Interviewer: A phenylalanine followed by two glycines marks a loop on our target, ferrous iron transport protein A from a Saprospiraceae bacterium.

The target sequence is: MNLPKTLDSLQPGQSAYVSVLNENKFTCKLMNLGIMPKTKVTMVRKSPFGGAFYIKIDNIQMAMRESEANTIFIQDIV

The starting minibinder, 81 residues long, is: MLTEREMMLRVARKVREIWRKLLGEGYDVELIEDEELIAVRVIRKSTGERFIMLNPYEIMKENGVDLDSEEAIVRYSAELL

Computed backbone of the complex, before any changes:
């Protein structure tokens, strides 16, 4: 049985579907920006020294830190 | 002496300034500021495509950017595009 995976586990080029977000004020803001359950997210790239995640959701790209990506649970990595 | 939140806003405003200069009038670059989130959002006017950098101060700090160096902030901001 594997522990639940979070967005920060994706490698560049991989996609997955958002399953659950931790319930807090920050994730509520993420949902308002378009990060919602069942949304397909694609890992685009990481900054050269690790610290920023570039992800793509529909027509939105976002840069976030790893600790923020850790709050977004994913499933069905492709 | 600036508080941490004042530094967060200063960095975000600088990122917005840099991106406005680099991207030009075909793009809207807006600061998103509220109690729980500071971010910079770019919208390409012709397509509606969006790029959002969440918490620029925190990203730069975690990536080792010298936040007292305007040159370092400018360089990092430009590289994100």
């Amino acid at each position: 049985m594997n522990l639940p995976k979070t967005l920060d586990s994706l490698q560049p080029g991989q996609s997955a579907y958002v399953s659950v977000l931790n319930e807090n004020k920050f994730t509520c803001k993420l949902m308002n920006l378009g990060i919602m359950p069942k949304t397909k997210v694609t890992m685009v790239r990481k900054s050269p020294f690790g610290g920023a995640f570039y992800i793509k959701i529909d027509n939105i790209q976002m840069a976030m830190r790893e600790s923020e990506a850790n709050t977004i649970f994913i499933q069905d990595i492709v | 002496m600036l508080t941490e939140r004042e530094m967060m806003l200063r960095v975000a405003r600088k990122v917005r300034e840099i991106w406005r200069k680099l991207l030009g009038e075909g793009y809207d670059v807006e600061l998103i500021e509220d109690e729980e989130l500071i971010a910079v959002r770019v919208i390409r006017k012709s397509t509606g495509e969006r790029f959002i950098m969440l918490n620029p101060y925190e990203i730069m700090k975690e990536n080792g950017v010298d936040l007292d160096s305007e040159e370092a902030i400018v360089r990092y901001s430009a590289e994100l595009l």

What kind of evidence do we have?

Designer: The structures are generated by a model and the effects on binding are predicted from them, so neither is measured. Each trial makes a swap in the baseline, the best design so far, and is compared with it.

Interviewer: What does E79D do, in the binder's third helix?

Designer: It is predicted to be tolerated, with no real change. The side chain gets shorter and stays acidic. The model cannot place either version reliably on the target, so the start remains the baseline.

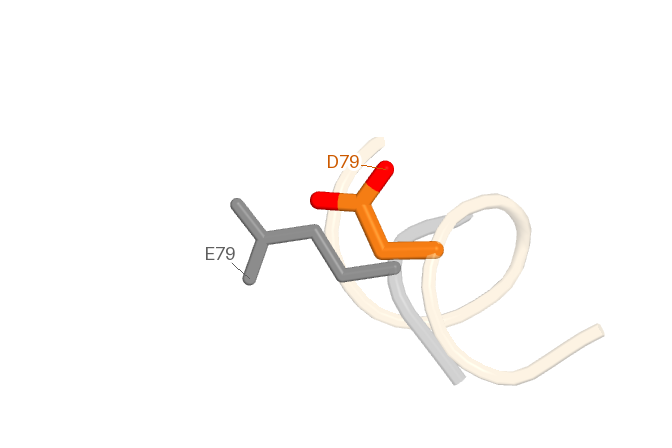
The E79D swap has no target residue near enough to draw; close-ups show the old side chain in gray, the new in orange and target residues in blue. Throughout, dashed lines are the polar contacts of just the one model drawn; the discussion ignores those that don't recur across predictions.

Interviewer: And R50T, in the binder's third strand?

Designer: That scores below the baseline. Threonine generally suits strands, though it gives up arginine's length and positive charge. With no dependable pose, there are no contacts to explain the drop.

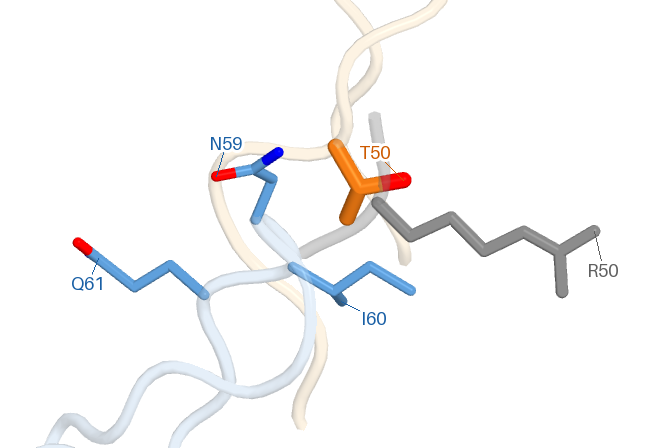
Binder swap R50T is shown with target N59, I60 and Q61.

Interviewer: What about an aromatic ring there, R50F?

Designer: It is predicted to diminish binding. A flexible, charged side chain becomes a rigid, hydrophobic one, and the binder's placement is still uncertain.

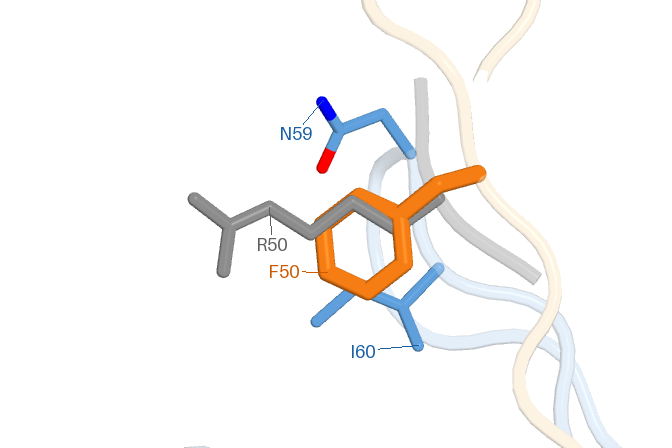
Binder swap R50F appears beside target N59 and I60.

Interviewer: How does F51M fare, next along the strand?

Designer: The variant is expected to be a weaker binder. Methionine lacks the ring's flat packing surface, but without a reliable pose that is only a possible cause.

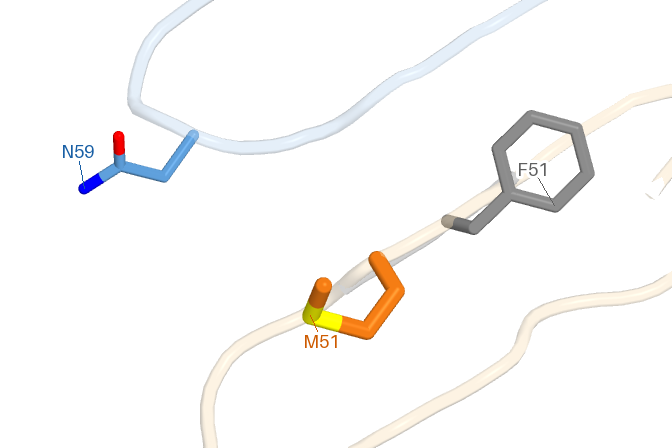
Binder swap F51M is shown near target N59, with the old binder laid onto the new pose.

Interviewer: And I52M, on the same strand?

Designer: It is predicted to be damaging too. Isoleucine branches close to the backbone, which favors strands, so methionine may support this one less well. Neither version has a settled position on the target.

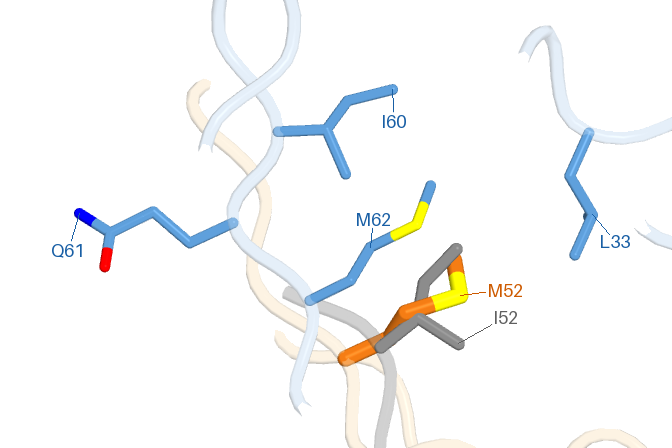
Binder swap I52M is drawn with target L33, I60, Q61 and M62.

Interviewer: What happens with L80Y, in the third helix?

Designer: It scores about level with the baseline. A larger ring with a hydroxyl leaves the pose unresolved, and leucine stays.

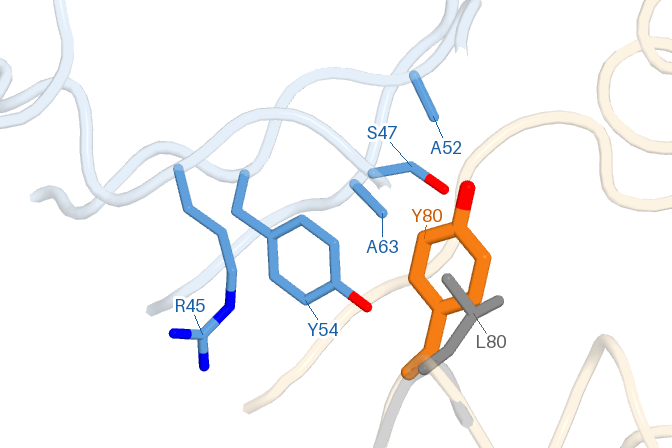
Binder swap L80Y appears with target R45, S47, A52, Y54 and A63.

Interviewer: And E49T, back in the third strand?

Designer: Predicted binding is essentially unchanged. Removing this negative charge yields no trustworthy pose, so the baseline is still the starting design.

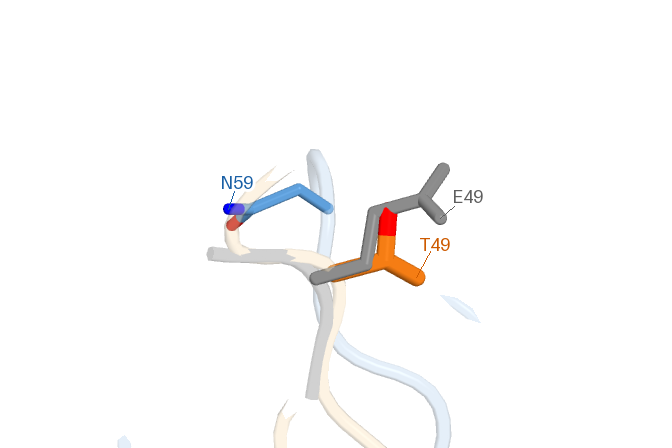
Binder swap E49T is shown beside target N59.

Interviewer: What does R50K do?

Designer: It is predicted to boost binding, and it becomes the baseline. The model now places the binder with confidence. Binder K50 makes backbone-to-backbone hydrogen bonds with target N59 and Q61, as paired strands do, and rests against target I60. Arginine is also positive and has the same backbone groups, so I infer that lysine's slimmer tip fits better.

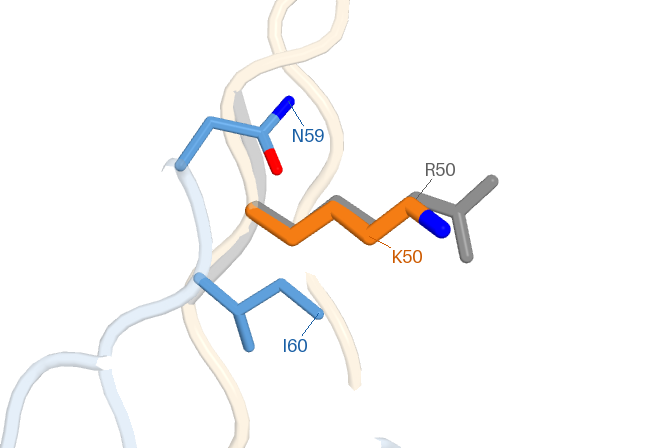
Binder swap R50K is drawn with target N59 and I60.

Interviewer: From there, what about K50M?

Designer: That scores far below the baseline. The pose that showed the strand pairing becomes uncertain again. Methionine is roughly lysine's size but neutral, which suggests that charge matters along with shape. Lysine stays.

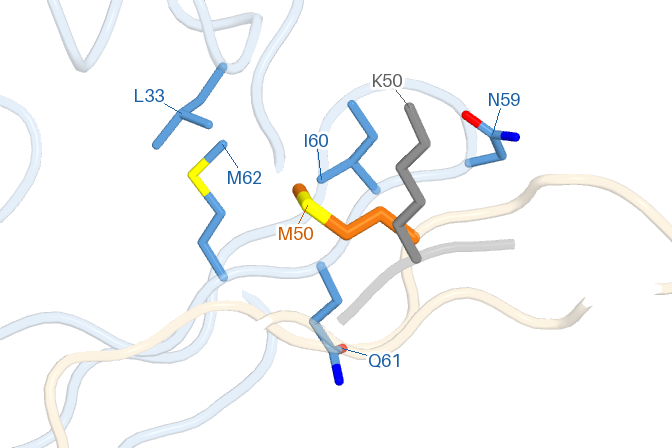
Binder swap K50M is laid onto the earlier design's pose, with target L33, N59, I60, Q61 and M62.

Interviewer: How does N63A fare, in the binder's second helix?

Designer: By the model, this design is more likely to bind, and the swap is carried forward. Binder N63 lies against target G50 and hydrogen-bonds to its backbone, whereas alanine only grazes the target's F49, G50 and G51 loop.

Elsewhere, binder I59 gains contact with target A52. Binder E62 trades its salt bridge with target R65 for a hydrogen bond to the backbone of target E66, close to that residue's negative charge. Hydrogen bonds from binder G48 to target N59 and binder N55 to target E68 also go. A small side chain may let the helix settle against the loop, but these mixed changes don't clearly explain the gain.

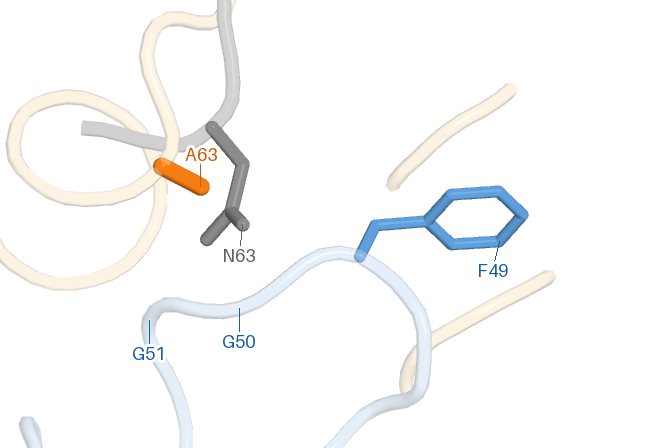
Binder swap N63A appears with target F49, G50 and G51.

Interviewer: And Y76F, in the third helix?

Designer: It is predicted to be severely damaging. Binder Y76 leans on target F49 and hydrogen-bonds to the backbone of target G50, while phenylalanine keeps no consistent contact. Binder G48 regains its bond to target N59, but binder M53 leaves target A63, and binder E62 leaves target E66. Since only a hydroxyl is removed, that group probably anchors the ring at the loop, where glycine leaves the backbone accessible.

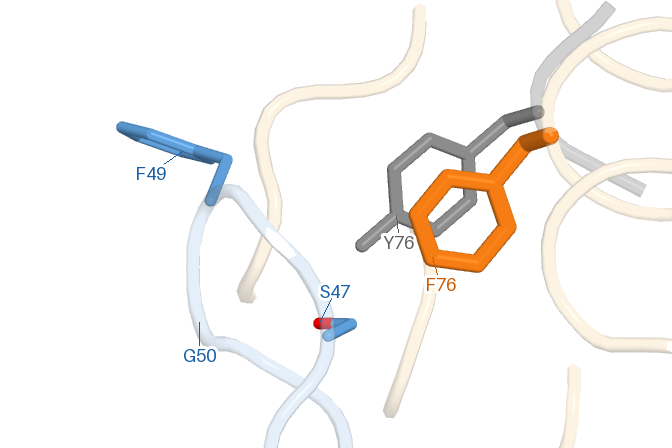
Binder swap Y76F is shown with target S47, F49 and G50.

Interviewer: What about I59M, in the second helix?

Designer: This variant is expected to be a much stronger binder, and it becomes the baseline. Isoleucine touches target A52, M64 and R65; methionine keeps those and reaches target G51 and A63 too. Its longer, unbranched chain plausibly follows the surface better.

The hydrogen bonds from binder G48 to target N59 and binder N55 to target E68 return. Binder E62 moves from target E66 back to its salt bridge with target R65, while binder M53 loses contact with target A63. The benefit may therefore extend beyond the methionine's own packing.

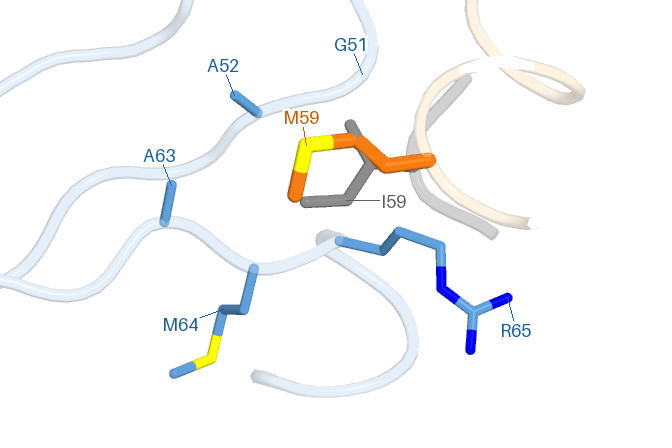
Binder swap I59M is drawn with target G51, A52, A63, M64 and R65.

Interviewer: What does E62R do, on the same helix?

Designer: It is predicted to diminish binding sharply. Glutamate lies against target R65 and forms a salt bridge with it, while arginine finds no lasting partner. Repulsion between the two positive side chains is the likely reason.

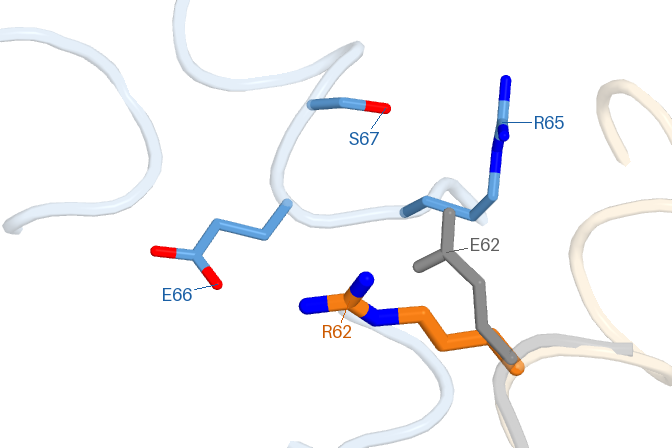
Binder swap E62R appears with target R65, E66 and S67.

Interviewer: And K50F, on this baseline?

Designer: It scores far below the lysine version. Phenylalanine keeps the backbone bonds to target N59 and Q61 and the contact with target I60, so the local contacts don't explain it. Farther off, binder M59 loses target G51, and binder Y76 loses its bond to target G50. The ring may shift how the whole binder sits.

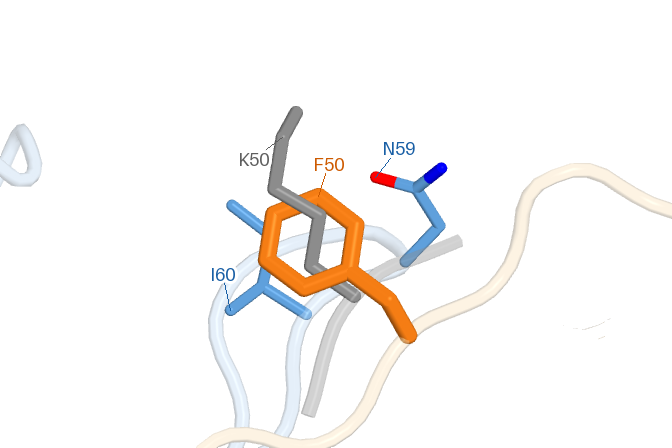
Binder swap K50F is shown beside target N59 and I60.

Interviewer: How about L37I, in the binder's second strand?

Designer: The swap is predicted to be tolerated, without a gain. Leucine touches K29 on a target helix, and isoleucine adds target F26 and L30. Touching more residues need not improve an interface, and the baseline keeps leucine.

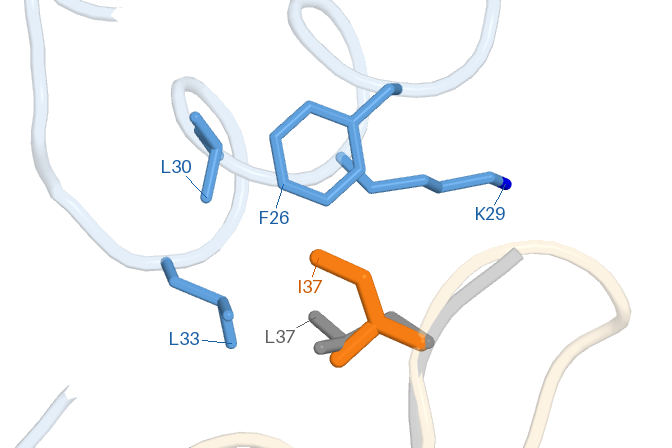
Binder swap L37I is drawn with target F26, K29, L30 and L33.

Interviewer: And L37K?

Designer: That design is far less likely to bind, by the model. Lysine touches target F26 as well as K29, but brings its positive charge near target R65. Binder E36 gains a salt bridge with target K25, yet binder M59 loses target G51 and binder L80 loses target A63. Given the isoleucine result, this positively charged neighborhood seems to prefer a neutral, hydrophobic side chain here.

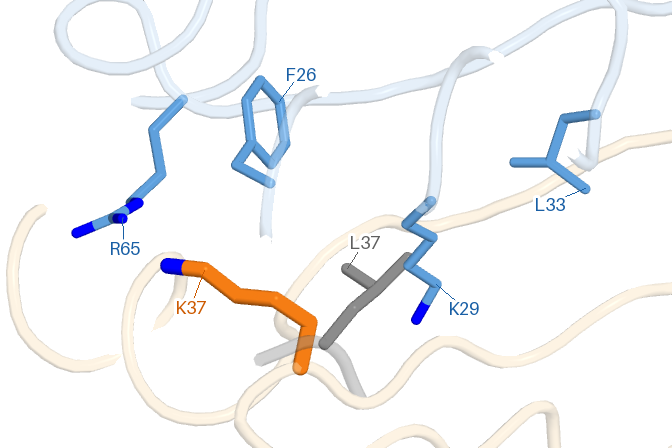
Binder swap L37K appears with target F26, K29, L33 and R65.

Interviewer: What happens with E58Q, in the second helix?

Designer: It scores on a par with the baseline, which stays as it is. Both side chains rest against target R65, so the negative charge appears dispensable here.

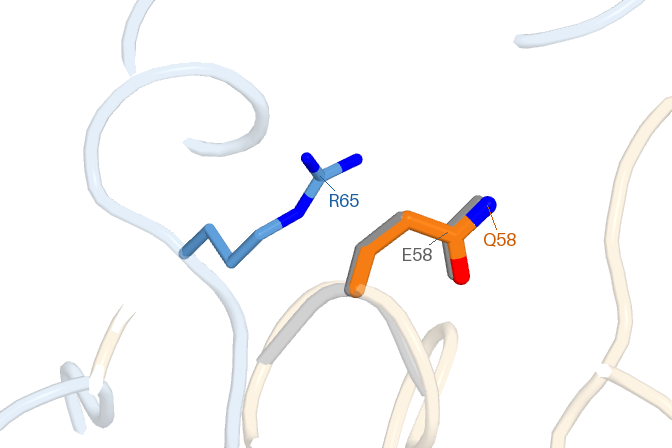
Binder swap E58Q is shown with target R65.

Interviewer: And E58D?

Designer: It is also predicted to be tolerated, with no advantage. The shorter acid still reaches target R65, suggesting some freedom in length too. Glutamate stays.

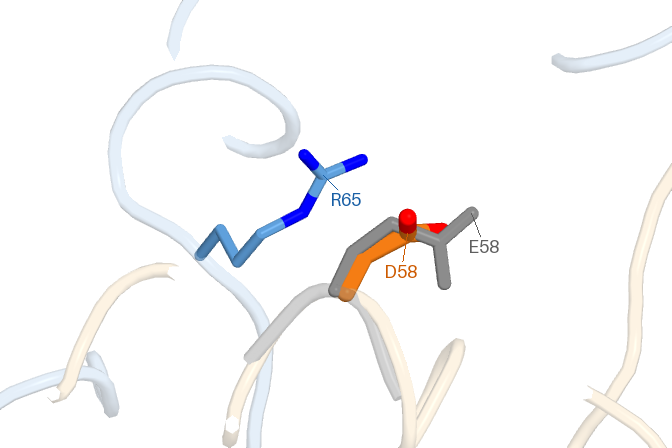
Binder swap E58D is drawn beside target R65.

Interviewer: Which design comes out best overall?

Designer: The one carrying R50K+N63A+I59M, which scores far above the start and has a confidently predicted interface.

Its sequence is: MLTEREMMLRVARKVREIWRKLLGEGYDVELIEDEELIAVRVIRKSTGEKFIMLNPYEMMKEAGVDLDSEEAIVRYSAELL

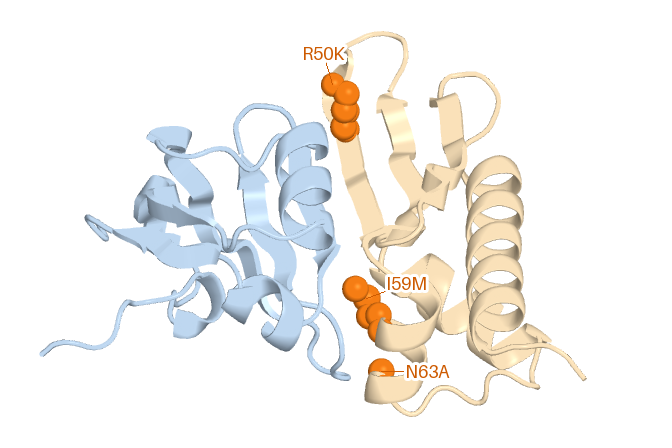
The whole final complex shows the target in pale blue and the binder in pale orange, with side chains that differ from the start as orange spheres.

Interviewer: So what does this target want from a binder?

Designer: The predictions favor a binder strand that pairs with the target's, through backbone bonds from binder K50, I52 and L54 to target N59, Q61 and A63. Lysine is the best residue tried at binder position 50. Hydrophobic side chains surround the pairing: binder F51 and L80 meet target Y54 and A63, and binder I52 meets target L33, I60 and M62.

Around the target's glycine loop, they favor a flexible methionine at binder position 59, a small alanine at 63 and a tyrosine, with its hydroxyl, at 76. Binder acids meet the target's positive charges, E62 with target R65 and D34 with target K29, though no trial tests D34. Binder position 37 accepts leucine or isoleucine, and 58 accepts glutamate, glutamine or aspartate.

In the binder, the predictions argue against positive charge at 37 or 62, methionine at 51 or 52 (tried only before the pose settles), a hydrophobic replacement for K50, and removing the hydroxyl of Y76.